# Minibinder substitutions against the flavodoxin-like domain-containing protein of Acidobacteriota bacterium

Target sequence: MTHTQPIVLITFYSRCGSTEKLALAAAVGAVQGRALIRLRRLPDVEEFSGCKETLDRMHREYVAPREADILGADALVLAAPVGFSTSSPEWSGYFNLLTKLRSEGKLDRKVGAVVDCGDESTLVSFSTAIDKLGLVAVSHERDATAQGRTVAAAARALKQATGG

Starting binder: DDDELIQDIYLNEDDNLVLRAYREDDDEPVLIFVIDGDKIQVFPFKKPDEEAEEKFKELLQRFKEMMEQ

Modelled complex:
């Protein structure tokens, strides 16, 4: 039974599969921590002419995150490629939705985390947004799988503390 | 679009990797895939198309491979 497991939503954007691999590694870590994971890929917005086979596969395998995914999650995990920010075209709509949900009081008691892509400016941009959204931050891990385990543990602890 | 399948991935009570595919408005699953060792069991609850079955098997296999690394 999975109804008492923390639910970890992992939202990623990826063109050539590198960020997808990091998101999957975080998902593996969260599953090892006995969380239920939901993997969601943000749609393409800016034109990109490479990696057609990988893009076609991702288009078949993943759906975009939905409001219901966010509302039902105990943790929101973000995986962005090097050079992206929360205002990048692929991400801005998602953060507009998150900001709206926060203003409605619907993001309370959720963990937030960023999968480290190895780029400090990307990490800072997304970590700052987590703080502004009022999400409960976790210890940063350079290893994506370790980050997933930390997220699962934090989400479980938070869920138990709120009388779940 | 409005019939897009959503997936959850988790470990069941027997520590087997599970992918559950469903529609947003319906908590009943369309497909459940259970990996037990080298076996994949598929439990269709509705009449899924072959494409949906293939793509989620592929995703689950990659997930399994990463767990084994």
């Amino acid at each position: 039974m999975t109804h008492t497991q923390p639910i970890v939503l992992i939202t990623f954007y990826s063109r050539c599969g590198s960020t997808e691999k990091l998101a999957l590694a975080a998902a593996v870590g969260a599953v090892q921590g006995r969380a239920l994971i939901r993997l969601r890929r943000l749609p393409d917005v800016e034109e990109f002419s490479g990696c057609k086979e990988t893009l076609d596969r991702m288009h078949r395998e993943y759906v975009a995150p939905r409001e219901a995914d966010i509302l039902g999650a105990d943790a929101l995990v973000l995986a962005a490629p090097v050079g992206f920010s929360t205002s990048s075209p692929e991400w801005s709509g998602y953060f507009n939705l998150l900001t709206k949900l926060r203003s409605e009081g619907k993001l309370d008691r959720k963990v937030g985390a960023v999968v480290d892509c190895g780029d400090e400016s990307t990490l800072v941009s997304f970590s700052t947004a987590i703080d502004k959204l009022g999400l409960v931050a976790v210890s940063h891990e350079r290893d994506a799988t370790a980050q997933g385990r930390t997220v699962a543990a934090a989400a479980r602890a938070l869920k138990q503390a709120t009388g779940g | 679009d409005d019939d897009e399948l959503i997936q959850d991935i988790y470990l069941n009570e027997d520590d087997n990797l599970v992918l559950r595919a469903y529609r947003e408005d319906d908590d009943e699953p369309v497909l459940i895939f259970v990996i037990d060792g080298d076996k994949i069991q598929v439990f269709p609850f509705k009449k899924p198309d072959e494409e949906a079955e293939e793509k989620f098997k592929e995703l689950l296999q990659r997930f399994k491979e990463m767990m084994e690394q």

All structures and outcomes here are a computational model's predictions, and none is a laboratory measurement.

## The binder's helix and loops

Step 1 is Leu59Val, in the binder's helix, where leucine rests against the target's Tyr62. Predicted affinity is compromised. Valine touches the target's Glu61 instead, and binder Gln7 and Lys55 lose contacts with target Arg40 and Arg60. The shorter side chain probably cannot reach the tyrosine. The starting design remains the parent, the best design so far.

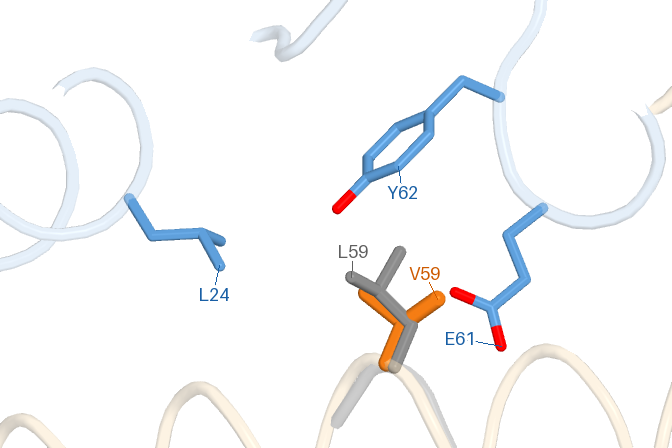
Leu59Val beside target Leu24, Glu61 and Tyr62, with the old side chain in gray, the new one in orange and target residues in blue. In every panel, a dashed line is a polar contact in that particular model; only those that persist from model to model count as bonds in the text.

Step 2, Asp25Gly, alters a binder loop residue with no steady target contact. In this variant, the modelled hold on the target is essentially unchanged. Glycine makes no contact either, and the parent stays.

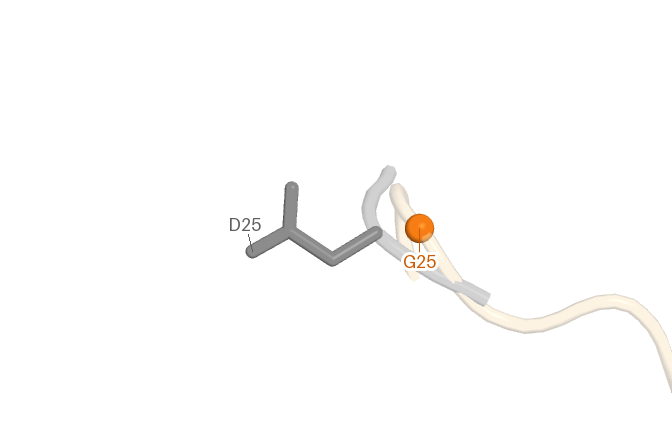
Asp25Gly, with no target residue close enough to draw.

## The first strand and the helix

Step 3 pairs Ile6Glu with Lys55His. In the binder's first strand, Ile6 lies against target Arg66, while Lys55 in the helix touches target Arg60 and hydrogen-bonds to its backbone. The pair yields a binder predicted to grip more firmly than the parent.

Glu6 forms a salt bridge with Arg66 and touches target Val63, although it sits near the target's like-charged Asp69. His55 touches and hydrogen-bonds to Arg60, and binder Tyr22 gains a hydrogen bond to target Arg40. Supplying an acid to one arginine and withdrawing a positive charge from another plausibly helps, but the effects cannot be separated. This variant becomes the parent.

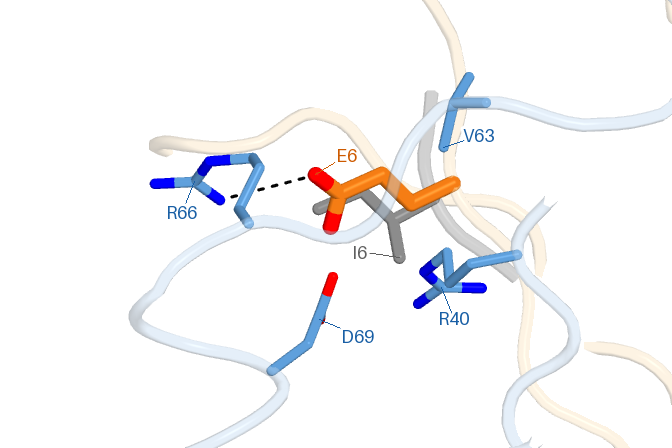
Ile6Glu with target Arg40, Val63, Arg66 and Asp69.

## The hydrophobic patch around target Val31

Step 4 combines Tyr10Phe, Leu11Lys, Leu59Val and Phe63Trp. In the binder's strand, Tyr10 touches target Gln5 and Leu36, and Leu11 touches Val31. In its helix, Leu59 meets target Tyr62, and Phe63 covers Ala27, Val28 and Val31. The variant is predicted to bind far less strongly. The model cannot place it reliably, so there are no new contacts to interpret. Disturbing several nonpolar contacts at once may be responsible, and the parent is kept.

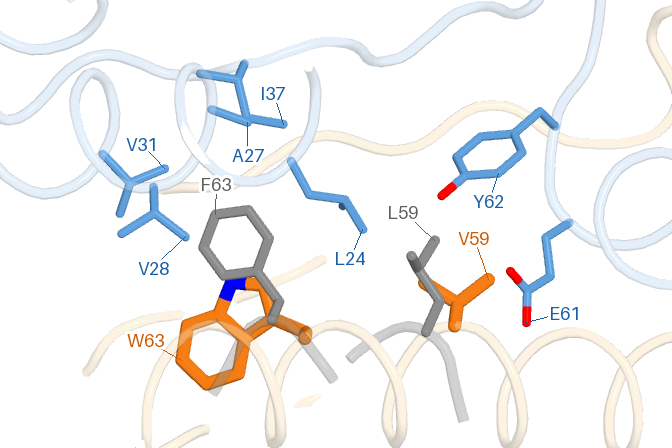
Phe63Trp and Leu59Val laid onto the parent's pose, near target Ala27, Val28, Val31, Glu61 and Tyr62.

Step 5 tries Phe63Trp with Glu65Lys. Phe63 sits on the target's Ala27, Val28 and Val31, whereas its helix neighbour Glu65 has no lasting contact. Binding drops sharply, per the model. Tryptophan keeps those partners and adds Leu24, and Lys65 stays free. Some contacts appear elsewhere, but binder Gln7, Ile9 and Leu59 lose contacts with target Leu39, Ile37 and Tyr62. The larger ring may shift the binder out of position. Neither substitution is kept.

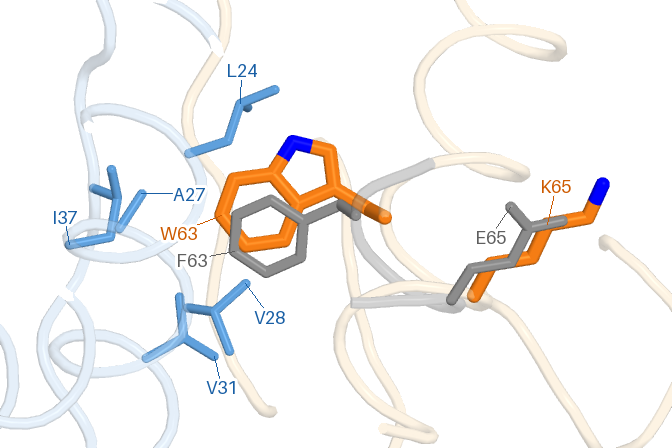
Phe63Trp and Glu65Lys, with target Leu24, Ala27, Val28, Val31 and Ile37.

Step 6 joins Leu11Lys, at the contact with target Val31, to Lys46Pro, in a binder loop with no steady target contact. Taken together, they appear to disfavor binding strongly in the prediction. Lys11 still touches Val31 and Pro46 makes no contact, so the contacts do not explain the loss. A charge beside valine or a stiffened loop could each contribute. The parent stands.

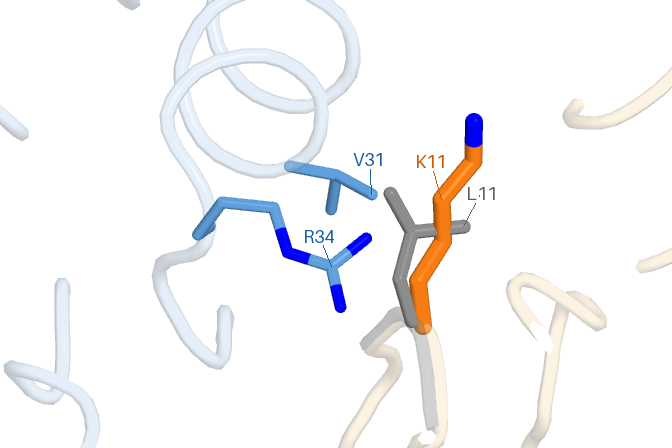
Leu11Lys with target Val31 and Arg34.

Step 7 makes Phe63Trp alone, at the ring covering target Ala27, Val28 and Val31. Predicted affinity is severely compromised. Tryptophan touches the same residues, but binder Gln7 again loses its hydrogen bond to the backbone of target Leu39, and Ile9 its side-chain contact with Ile37. The extra bulk seems to unseat the neighbouring strand, which could also account for step 5. Phe63 stays.

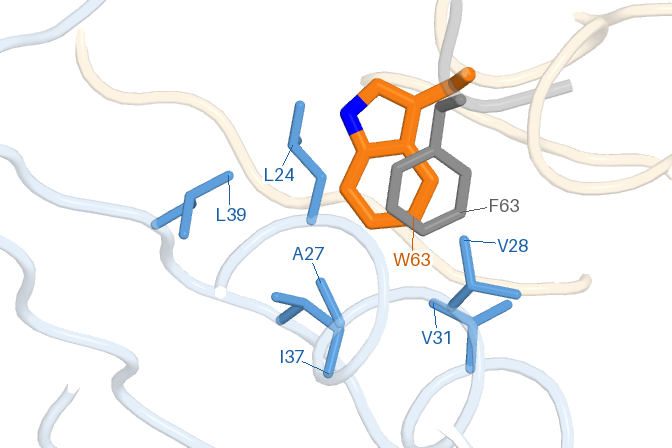
Phe63Trp with target Leu24, Ala27, Val28, Val31, Ile37 and Leu39.

## The strand pairing

Step 8 brings Asp8Glu, Tyr10Phe, Tyr22Phe and Met66Leu. Binder Asp8 touches target Leu36 and forms a salt bridge with Arg38, while Tyr10 touches Gln5 and Leu36. Tyr22, in the binder's second strand, hydrogen-bonds to target Arg38 and Arg40, and Met66 in the helix meets Leu24 and Ala25. In this variant, the computed hold on the target is stronger.

Glu8 keeps the aspartate's partners, Phe10 keeps only Leu36, Leu66 keeps only Leu24, and Phe22 has no steady contact. Elsewhere, binder Gln7 settles against target Leu39, and binder Asp25 gains a salt bridge with target Arg66. The longer acid or a better-seated strand might outweigh the lost hydrogen bonds, but no single substitution can be credited. All four enter the new parent.

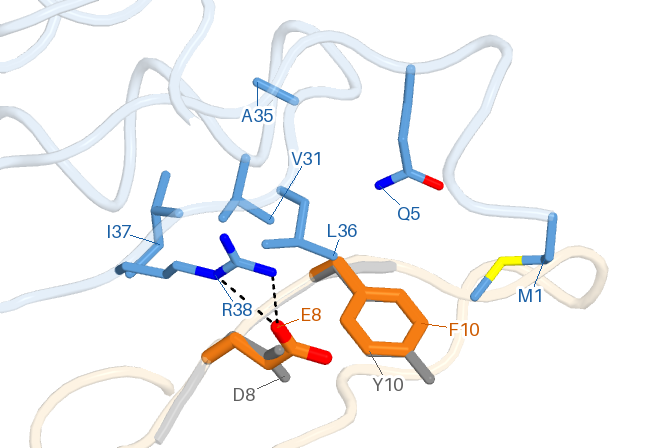
Tyr10Phe and Asp8Glu with target Gln5, Leu36, Ile37 and Arg38.

## The target's helices

Step 9 pairs Leu5Asn, at a binder loop residue that grazes target Val63, with Phe63Ala, at the ring on target Ala27, Val28 and Val31. This yields a binder expected to grip far less firmly than the parent. Asn5 remains marginal, Ala63 only brushes Leu24 and Val28, and binder Ile9 loses its side-chain contact with target Ile37. The emptied hydrophobic site is the likelier cause, though it is not isolated. With the tryptophan results, this suggests a site sized for phenylalanine. The parent is retained.

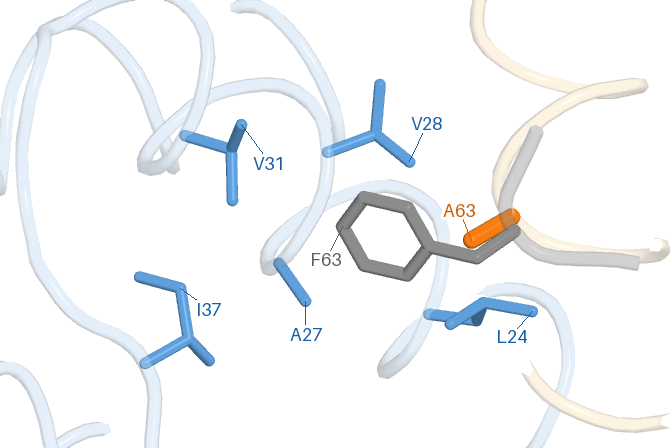
Phe63Ala with target Leu24, Ala27, Val28, Val31 and Ile37.

Step 10 is Leu11Lys alone, where the binder's leucine lies against target Val31. The variant is expected to bind less strongly. Lysine still reaches Val31 but brings a positive charge near target Arg34, and binder Gln7 no longer rests on target Leu39. A charged side chain likely suits this nonpolar spot less well, and Leu11 stays.

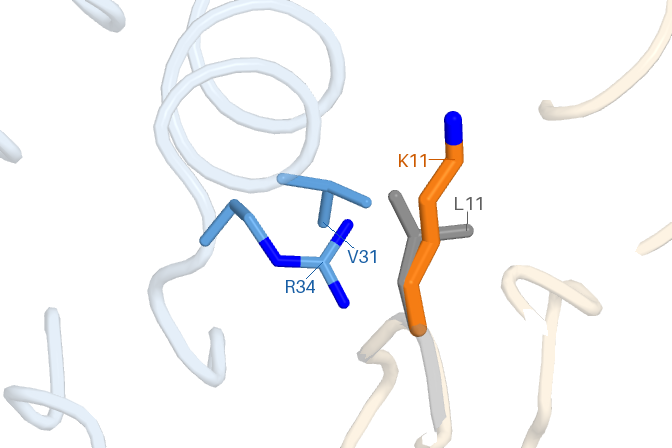
Leu11Lys beside target Val31 and Arg34.

Step 11 tries Arg62Leu. This binder helix arginine forms salt bridges with target Glu20 and Glu61 and lies against the like-charged Arg57. Binding drops, per the model. Leucine only skims target Leu24, and binder Leu66 loses its contact with that residue. Gains elsewhere, including a salt bridge from binder Glu51 to target Arg60, apparently cannot replace a long cation between the acids. Arg62 is kept.

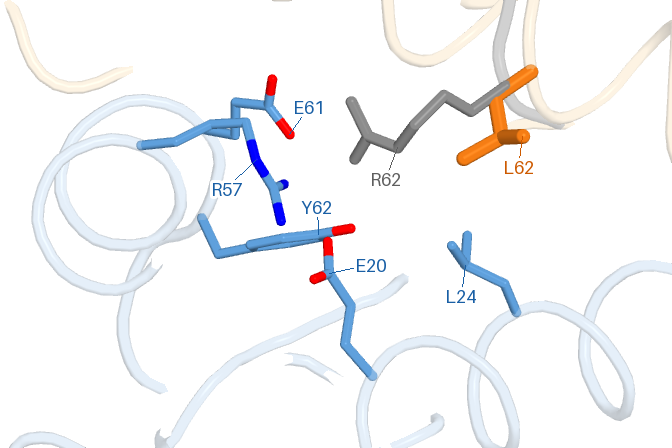
Arg62Leu with target Glu20, Leu24, Arg57, Glu61 and Tyr62.

## Around target Arg66 and Arg60

Step 12 combines Glu4Tyr, Glu6Asp, Phe10Tyr and Glu58Asp. The binder's loop residue Glu4 grazes target Val63, Glu6 touches Val63 and pairs with Arg66, Phe10 rests on Leu36, and helix residue Glu58 sits near the like-charged Glu61. Together, the substitutions appear to disfavor binding in the model.

Asp6 keeps the salt bridge but loses Val63, while the other new residues keep their predecessors' contacts. Binder Asp25 loses its bridge to target Arg66, and binder Arg62 stops touching target Arg57. The shorter acids may fit less well, though neither is tested alone. The parent is unchanged.

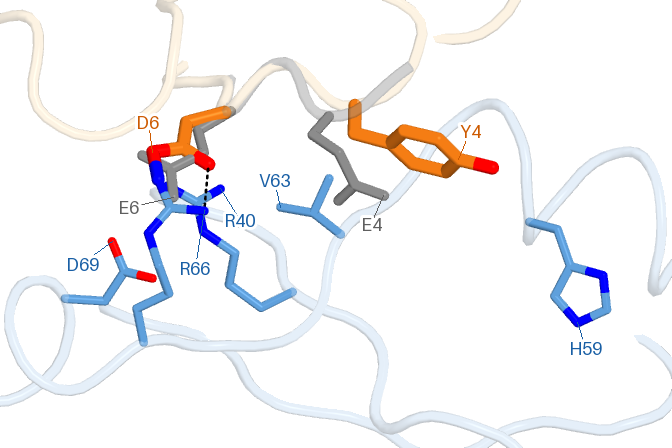
Glu6Asp and Glu4Tyr with target Arg40, Val63, Arg66 and Asp69.

Step 13 makes Glu6Tyr, Phe10Tyr, His55Lys and Leu66Lys. In the parent, Glu6 engages target Val63 and Arg66, Phe10 touches Leu36, His55 hydrogen-bonds to Arg60, and Leu66 touches Leu24. Predicted affinity is about unaltered.

Tyr6 lies against target Arg40, Val63 and Arg66, and Tyr10 regains Gln5. Lys55 bonds to the Arg60 backbone and touches Glu61, while Lys66 stretches across Leu24, Ala25 and Val28. Binder positions 6, 24 and 25 all lose their salt bridges to target Arg66, so broader surface contact may be compensating for lost charge pairing. The parent stays.

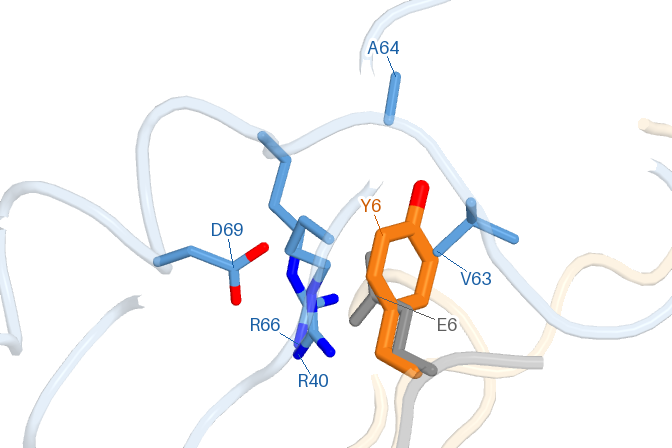
Glu6Tyr with target Arg40, Val63, Arg66 and Asp69.

Step 14 combines Leu5Met, Glu6Asp, Phe10Tyr and Glu58Asp. Binder Leu5 brushes target Val63, Glu6 meets Val63 and Arg66, Phe10 meets Leu36, and Glu58 is near Glu61. In this variant, the modelled hold is weaker. Asp6 keeps its salt bridge but trades Val63 for Arg40, the other new residues keep the old contacts, and binder Arg62 again loses touch with target Arg57. The substitutions shared with step 12 are the likely cause, particularly the aspartates, since Phe10Tyr also occurs in the neutral step 13. None is kept.

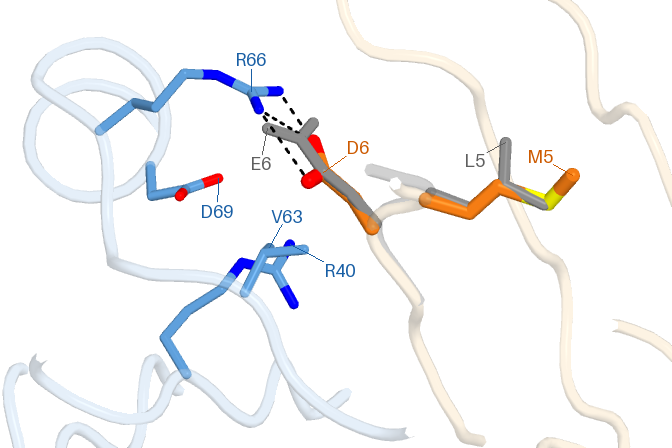
Glu6Asp and Leu5Met with target Arg40, Val63, Arg66 and Asp69.

Step 15 is His55Gln, where the binder's histidine touches and hydrogen-bonds to target Arg60. It yields a binder predicted to grip less firmly than the parent. Glutamine bonds to the Arg60 backbone, as lysine does, and touches both Arg60 and Glu61. The flat imidazole may fit the arginine better than a flexible amide does. His55 stays.

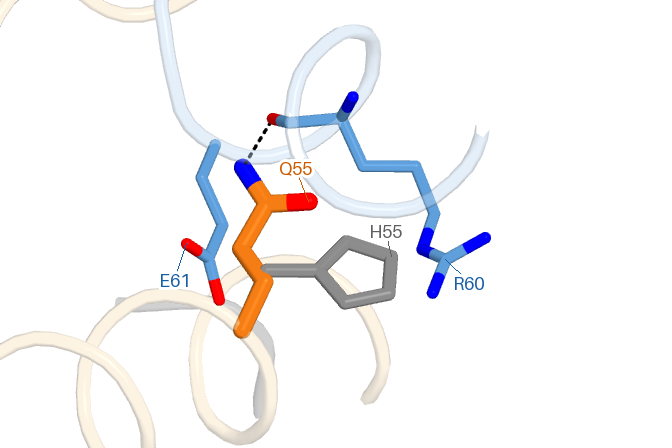
His55Gln with target Arg60 and Glu61.

## The binder's N-terminus and first strand

Step 16, Asp1Ser, changes the binder's first residue, which has no stable contact with the target. The variant is predicted to bind more strongly. Serine makes no contact either, so the interface does not explain the gain. This becomes the parent.

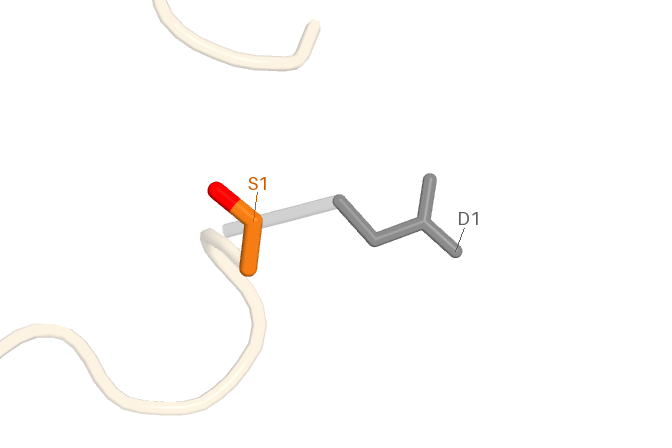
Asp1Ser, with no target residue near enough to show.

Step 17 tries Leu11Lys on this parent, where leucine still touches target Val31. Binding drops, per the model. Lysine keeps that contact, this time without a close approach to target Arg34, so poorer nonpolar character seems a more consistent explanation than repulsion. The substitution is dropped.

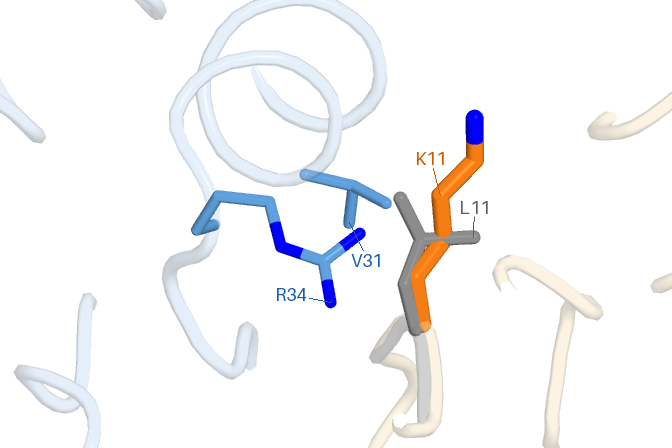
Leu11Lys near target Val31 and Arg34.

Step 18 pairs Glu4Arg, at the binder loop residue grazing target Val63, with Leu11Lys, at the Val31 contact. Together, they appear to disfavor binding in the prediction. Both new residues keep the old contacts. Lys11 alone could account for the loss, leaving the effect of Arg4 unknown. The parent stands.

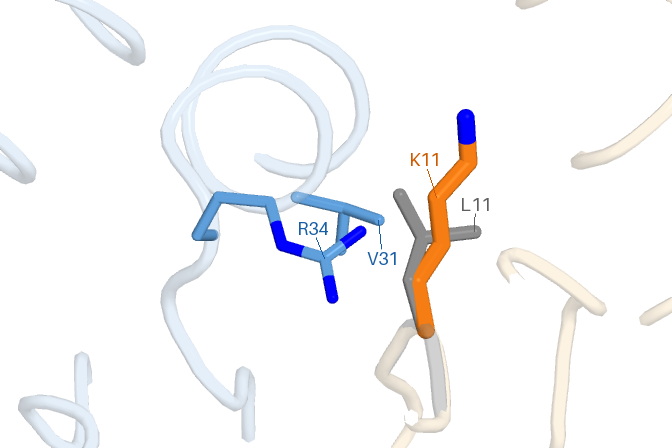
Leu11Lys with target Val31 and Arg34.

## What the target wants from a binder

The best design comes from step 16 and carries Asp1Ser, Ile6Glu, Asp8Glu, Tyr10Phe, Tyr22Phe, Lys55His and Met66Leu. It is predicted to bind far better than the start, with a confidently modelled interface.

Final binder: SDDELEQEIFLNEDDNLVLRAFREDDDEPVLIFVIDGDKIQVFPFKKPDEEAEEHFKELLQRFKELMEQ

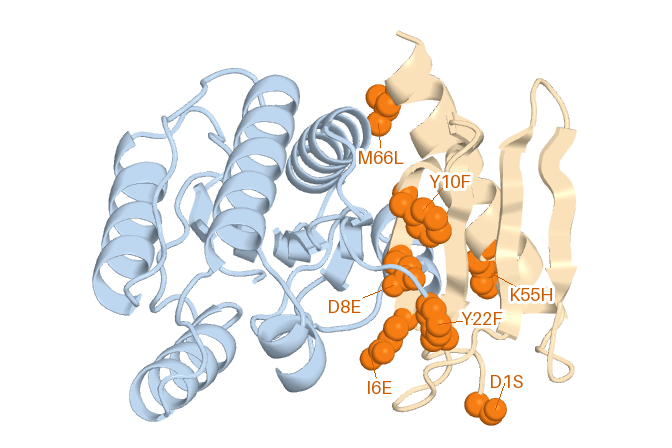
The final complex, with the target in pale blue, the binder in pale orange and side chains that differ from the start as orange spheres.

The predictions favor a binder strand laid along the target's, with Ile9 sharing backbone hydrogen bonds with target Ile37, Gln7 bonding to Leu39 and Arg40, and Phe10 on Leu36. Beside it, the target's Leu24, Ala27, Val28 and Val31 take nonpolar side chains: phenylalanine at binder position 63 and leucine at 11, supported by Leu66 and Met67. Binder Leu59 supplies the reach to target Tyr62.

Around this core, the favored design matches the target's arginines with acids: Glu8 for Arg38, Asp15 for Arg34, and Glu6, Glu24 and Asp25 for Arg66, although a variant with Tyr6 fares about as well without the Arg66 bridges. Binder Arg62 pairs with target Glu20 and Glu61, and His55 suits target Arg60.

The predictions argue most strongly against tryptophan at binder position 63, and probably alanine there too. They also disfavor lysine at 11, valine at 59, leucine at 62 and glutamine at 55, and, less certainly, shortening the acids at 6 and 58 together.